The target is a Uma2 family endonuclease from Asanoa.

Target sequence: MTTPYSVDALFDMPDDGNRREIFNGSLLVTPPPPLPHAVATANLRDRLYDQAPRHLRVVEGVGVYANEHNYFIPDLVVLPQEVLKGNAPGARPYETLLVVEVVSPSNASNDLVIKRDYYARFKIPEYWIADRRDQSLTILHLGNDDRYADRAVLHPGDVWRSNFPFPLRIDPAEIF

Starting minibinder sequence: METTLLEEFTTENGNIVKITKEEVDGRAGLSGHLETAADRLVRMPPEAADDDPERIERVIEFSNKIAKEDAELEAKEQ

A model of the two together, with the target as the first chain:
């Protein structure tokens, strides 16, 4: 039997610059991202921000507080502006419309499998994976079976057009 | 998912560390798994390339840091 980490315990930990997330009571610790990861994240945020309506915000590094044993920090989150007015330790999954993870060549792919499972478990409507290894952008939409299905896999020069989470177009060439 | 145990050892603080290679859909990655003395689970991605000769030492150093933090958390809860 294992002893789960809680969000309260996580916030009592020292602030050493590492990202700390909790998946069913297990702690995930990742170092600060390298420069190419940060640049891709900022480029994608800018492209989404330029197209987002005023009632939605595109933010980096916002916690998603599912419950005391599940706390995630996606690279980007799209959520209603009013969510940001409180002092909660994070947004609730039902308050998020889109979460994005930027994957670099040095990141373990297992974290992306785990996050895909957990984001679906907590019913986050869309999950995008920006993969720096092949400069792809994978668009996953939560189905009626509470599993993600690939809506698209895009490479530089491919244009994705969608009305969710808002009217938008994106080309991975703008990210990588 | 195919999982291969690559390394297993015990840190100076008595924590058990396992490093696995996990393959899903043609993608492979390393997974570090630490069980702390307080019976908690920590996952840590490697910070270095697979050919880094010091990757195990980095996992040990990180594991000792996390084990120390867990002991401090346990002391606060008492």
């Amino acid at each position: 039997m294992t002893t789960p980490y809680s969000v309260d315990a996580l916030f009592d930990m020292p602030d050493d610059g590492n990202r700390r997330e909790i998946f069913n009571g297990s702690l995930l610790v990742t170092p600060p991202p390298p420069l190419p990861h940060a640049v891709a994240t900022a480029n994608l945020r800018d492209r989404l921000y330029d197209q987002a309506p005023r009632h939605l915000r595109v933010v980096e590094g916002v916690g998603v507080y599912a419950n005391e044993h599940n706390y995630f920090i996606p690279d980007l989150v799209v959520l209603p502006q009013e969510v940001l007015k409180g002092n909660a330790p994070g947004a609730r999954p039902y308050e998020t419309l889109l979460v994005v993870e930027v994957v670099s060549p040095s990141n373990a792919s297992n974290d992306l499998v785990i996050k895909r499972d957990y984001y679906a478990r907590f019913k986050i409507p869309e999950y995008w994976i920006a993969d720096r290894r092949d400069q792809s952008l994978t668009i996953l939409h939560l189905g009626n079976d509470d599993r993600y299905a690939d809506r698209a896999v895009l490479h530089p020069g491919d244009v994705w057009r969608s009305n969710f989470p808002f009217p938008l177009r994106i080309d991975p060439a703008e990210i990588f | 998912m195919e999982t291969t145990l690559l390394e297993e050892f015990t840190t100076e603080n008595g924590n058990i560390v396992k490093i696995t290679k996990e393959e899903v859909d043609g993608r492979a990655g390393l997974s570090g798994h630490l069980e702390t003395a307080a019976d908690r689970l920590v996952r840590m991605p490697p910070e270095a390339a697979d050919d880094d000769p010091e990757r195990i030492e980095r996992v040990i150093e990180f594991s000792n840091k996390i084990a120390k933090e867990d002991a401090e958390l346990e002391a606060k809860e008492q």

Nothing here is measured in an experiment: the structures and the effects on binding are all computational predictions.

Our first design carries the binder mutations D39->G and V42->L, and it is predicted to bind worse than the start. Both sit in the binder's fourth strand, where D39 makes a backbone hydrogen bond with target T3 and V42 rests against target Y5 and L27. Leucine may fit poorly in valine's place, but the variant cannot be placed reliably on the target, and we cannot separate the mutations here.

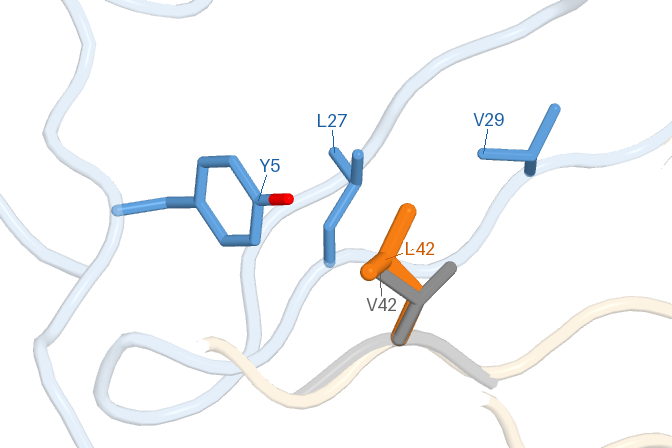
V42->L beside target Y5, L27 and V29, with the old side chain gray, the new one orange and target residues blue. Each close-up shows one of several predicted models, with close polar atoms joined by dashes; the text follows the consensus of the predictions, so the two can differ.

Next, R40->P with K76->T is computed to be strongly unfavorable. In the start, binder R40 lies against target T3 and Y5, while K76, on the binder's helix, only grazes target D12. The new contacts are uncertain. Proline lacks a backbone NH and suits strands poorly, so it may distort this one.

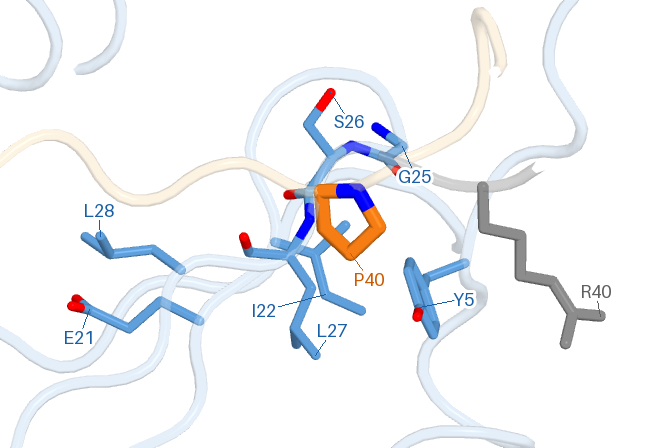
R40->P overlaid on the starting pose, near target Y5, S26 and L27.

Pairing R40->S with M44->W also gives much worse predicted binding. Serine removes most of the side chain that meets target T3 and Y5, and tryptophan adds bulk where binder M44 just brushes target V29. With no dependable model of the complex, either could be responsible.

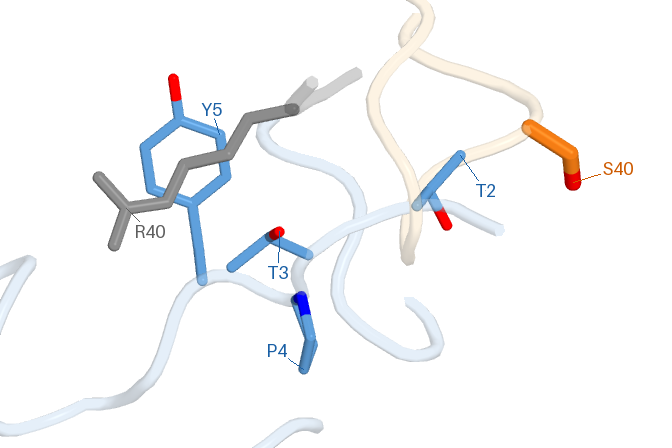
R40->S overlaid on the starting pose, near target T3, P4 and Y5.

The design with D39->L and E69->K is predicted to bind far worse, and its placement is unclear. In the start, binder D39 pairs with the backbone of target T3, while helix residue E69 touches target P14 and forms a salt bridge with target R20, close to target D16. Lysine might be repelled by that arginine, though the leucine could matter as much.

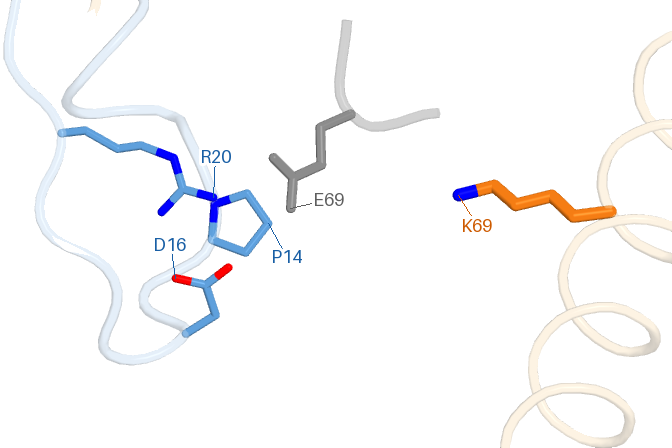
E69->K overlaid on the starting pose, among target P14, D16 and R20.

Combining R27->Y and P45->R is computed to be very unfavorable, so the start remains the running best. R27, in the binder's third strand, has a salt bridge to target D131 that tyrosine cannot make. Binder P45 sits in a loop against target L28 and T30, where arginine may be too long. No trustworthy pose emerges to check either idea.

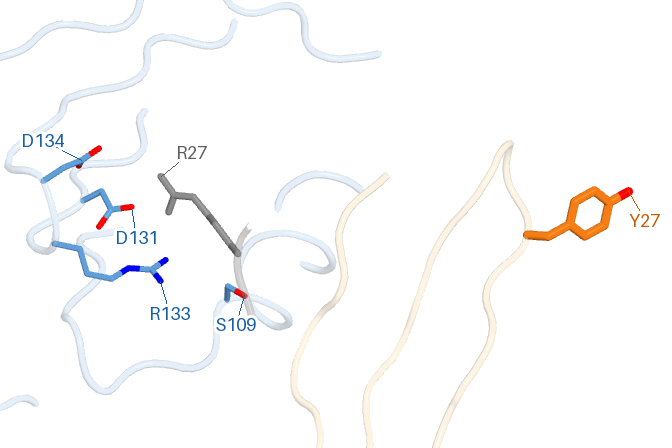
R27->Y overlaid on the starting pose, near target S109, D131 and R133.

Now take D39->G alone: it is predicted to bind better and becomes the running best. The backbone bond to target T3 survives, since it needs no side chain. Elsewhere, binder M1, K65 and L73 gain packing with target N110, D16 and Y5, respectively, while contacts with target V113 and I114 fade. Glycine's flexibility, or the removal of a charge, may help the strand settle. This also points to V42->L as the likely problem in our first design.

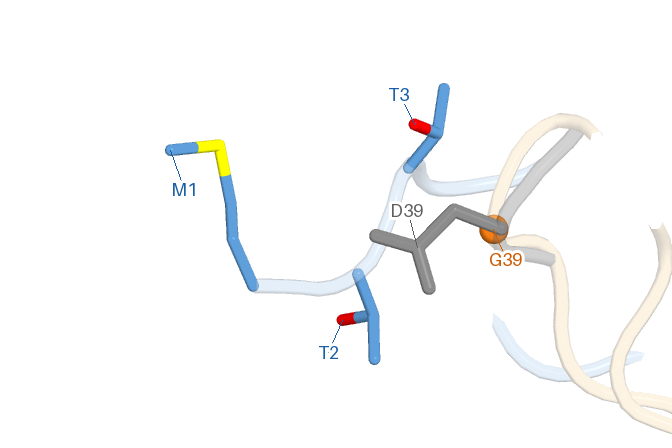
D39->G beside target M1, T2 and T3.

On that background, R43->E is predicted to bind much worse. Binder R43 pairs through its backbone with target L27 and V29, leans on target L28, and in the running best forms a salt bridge with target D111. Glutamate yields no reliable pose, plausibly because it turns that attraction into repulsion.

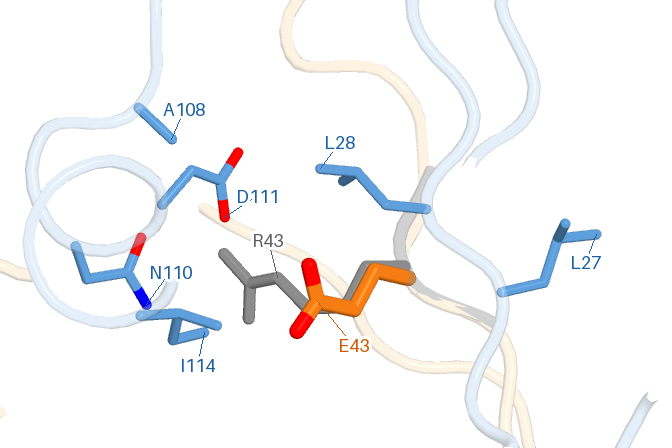
R43->E overlaid on the earlier pose, near target L28, N110 and D111.

By itself, R40->S is computed to be strongly unfavorable. Arginine lies along target T3 and Y5, whereas the serine variant has no well-defined position. Arginine's long side chain probably supplies packing that serine cannot, and this mutation could account for the earlier result with M44->W.

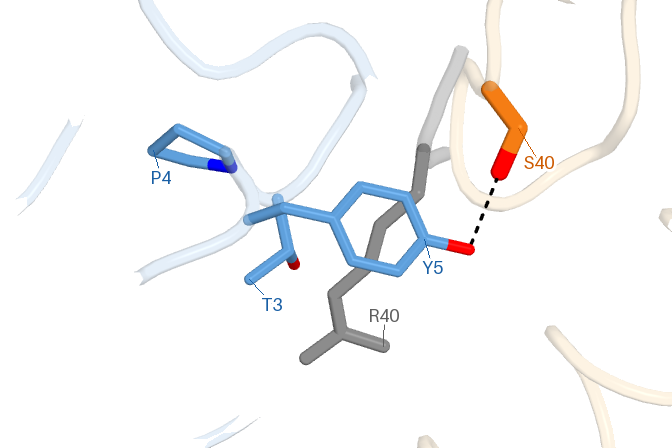
R40->S beside target T3, P4 and Y5.

With P45->N, the design is predicted to bind better, and we carry it forward. In the previous running best, this proline only skims target V29. Asparagine makes a backbone hydrogen bond with that residue and also hydrogen-bonds to target N110. Restoring a backbone NH likely extends the strand pairing. Meanwhile, binder R43 gives up its salt bridge to target D111 and regains contact with target I114, so that bridge appears dispensable.

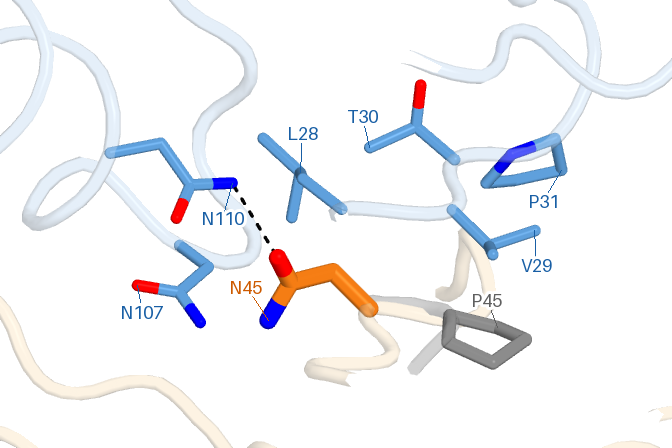
P45->N among target V29, T30, N107 and N110.

M1->Y together with E47->A leaves predicted binding about the same, and neither is kept. At the binder's N terminus, tyrosine retains methionine's contact with target V113 and adds target S109. In the loop after the fourth strand, alanine still meets target P31 but no longer target P34. The effects may be small, or they may cancel.

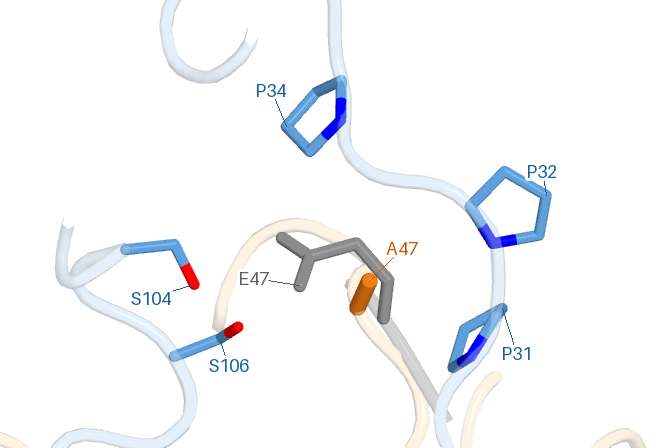
E47->A near target P31, P34, S104 and S106.

L41->F with D70->V is computed to be strongly favorable, giving a new running best. Phenylalanine, in the fourth strand, keeps leucine's contact with target T2 and its backbone bond with target L27. On the helix, valine exchanges aspartate's hydrogen bond to target Y5 for light contact with target Y5 and L27. Binder D25 and R27 also gain contacts with target R133 and P105, respectively. A broader ring, or less charge beside a nonpolar patch, could help, but the contacts do not clearly explain so large a gain, and the credit belongs to the pair.

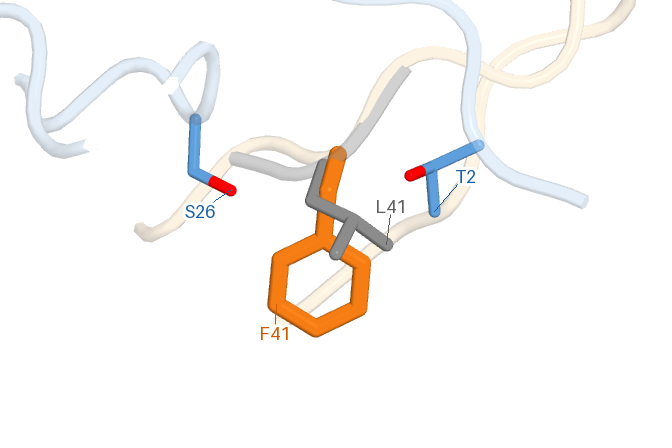
L41->F beside target T2 and S26.

Adding G26->Y and M44->I makes predicted binding far worse. Binder G26, in a loop, and M44, in the fourth strand, lie just within reach of target R133 and V29, respectively. Neither replacement holds a consistent contact. The binder shifts, losing those recent contacts from its D25 and R27. Either lost loop flexibility or a branched side chain in the strand might cause this.

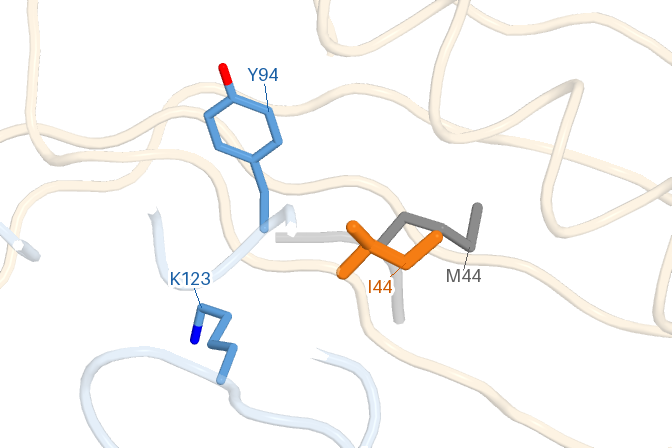
M44->I near target Y94 and K123, with the earlier binder overlaid on the variant's pose.

The mutation E69->D is computed to be roughly neutral, so glutamate stays. The shorter acid still touches target P14 and remains near target D16, but loses the salt bridge to target R20. That bridge seems to contribute little, although reversing the charge could be another matter.

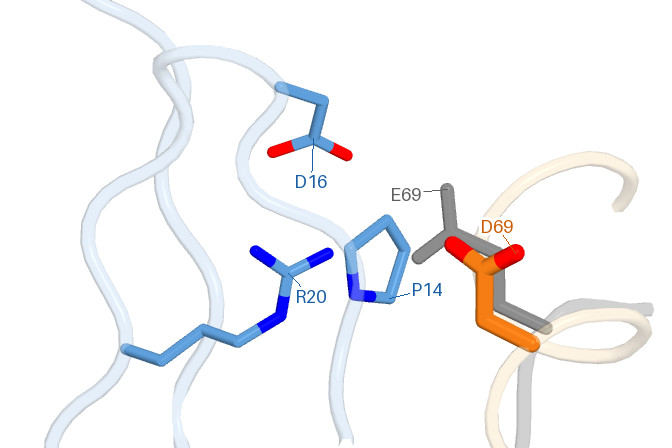
E69->D among target P14, D16 and R20.

Nearby on the helix, I66->Y is predicted to bind far worse. Tyrosine keeps isoleucine's contact with target V29 and adds a hydrogen bond to target R20. However, binder K65 loses its salt bridge with target D16, and binder F62 and A49 part from target T30 and S106. The larger ring probably displaces its neighbors, costing more than the new bond returns.

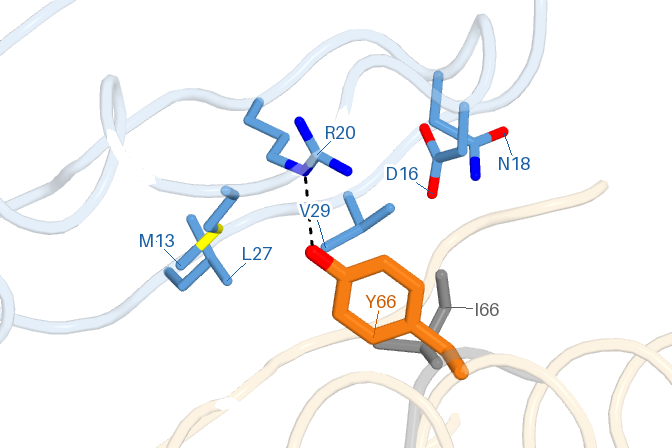
I66->Y among target D16, R20, L27 and V29.

R27->W is computed to be unfavorable. Like arginine, tryptophan rests against target A108 and R133, but it lacks the salt bridge to target D131 and the contact with target P105. Binder N45 also loses its hydrogen bond to target N110. Arginine's interactions apparently outweigh the cost of sitting near the positive target R133.

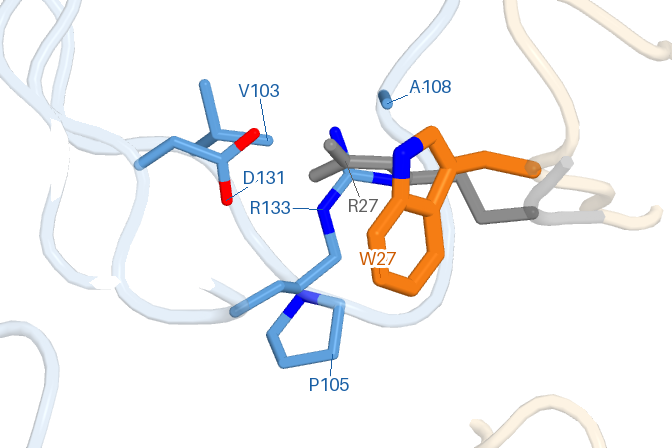
R27->W among target P105, A108, D131 and R133.

The best design in the series carries D39->G, L41->F, P45->N and D70->V, and is predicted to bind far better than the start.

Its sequence: METTLLEEFTTENGNIVKITKEEVDGRAGLSGHLETAAGRFVRMNPEAADDDPERIERVIEFSNKIAKEVAELEAKEQ

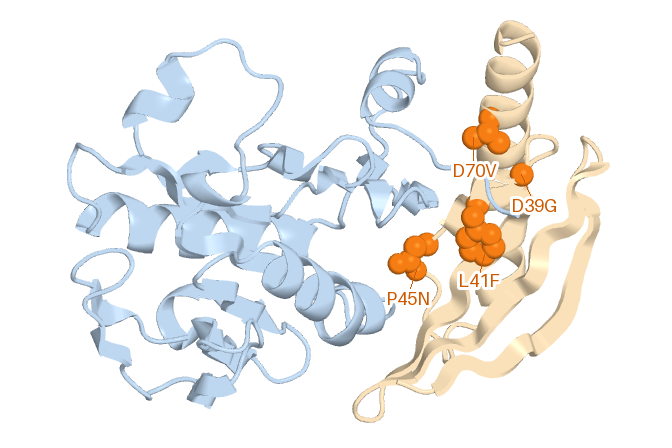
The whole final complex, with the target pale blue, the binder pale orange and side chains that differ from the start as orange spheres.

What does this target want? The predictions favor a binder strand whose backbone pairs with target T3, L27 and V29. Along it, they favor glycine at binder position 39, long arginines at 40 and 43, a compact valine at 42, and asparagine at 45 to extend the pairing. Phenylalanine at 41 and valine at 70 are favored together. On the flanks, the models prefer binder R27 facing target D131 and a modest hydrophobic side chain at 66 against target V29, while either acid serves at 69.

They argue against serine at binder position 40, glutamate at 43, tyrosine at 66 and tryptophan at 27. Less certainly, since these come only in pairs, they also disfavor proline at 40, leucine at 42, lysine at 69, and tyrosine at 26 combined with isoleucine at 44.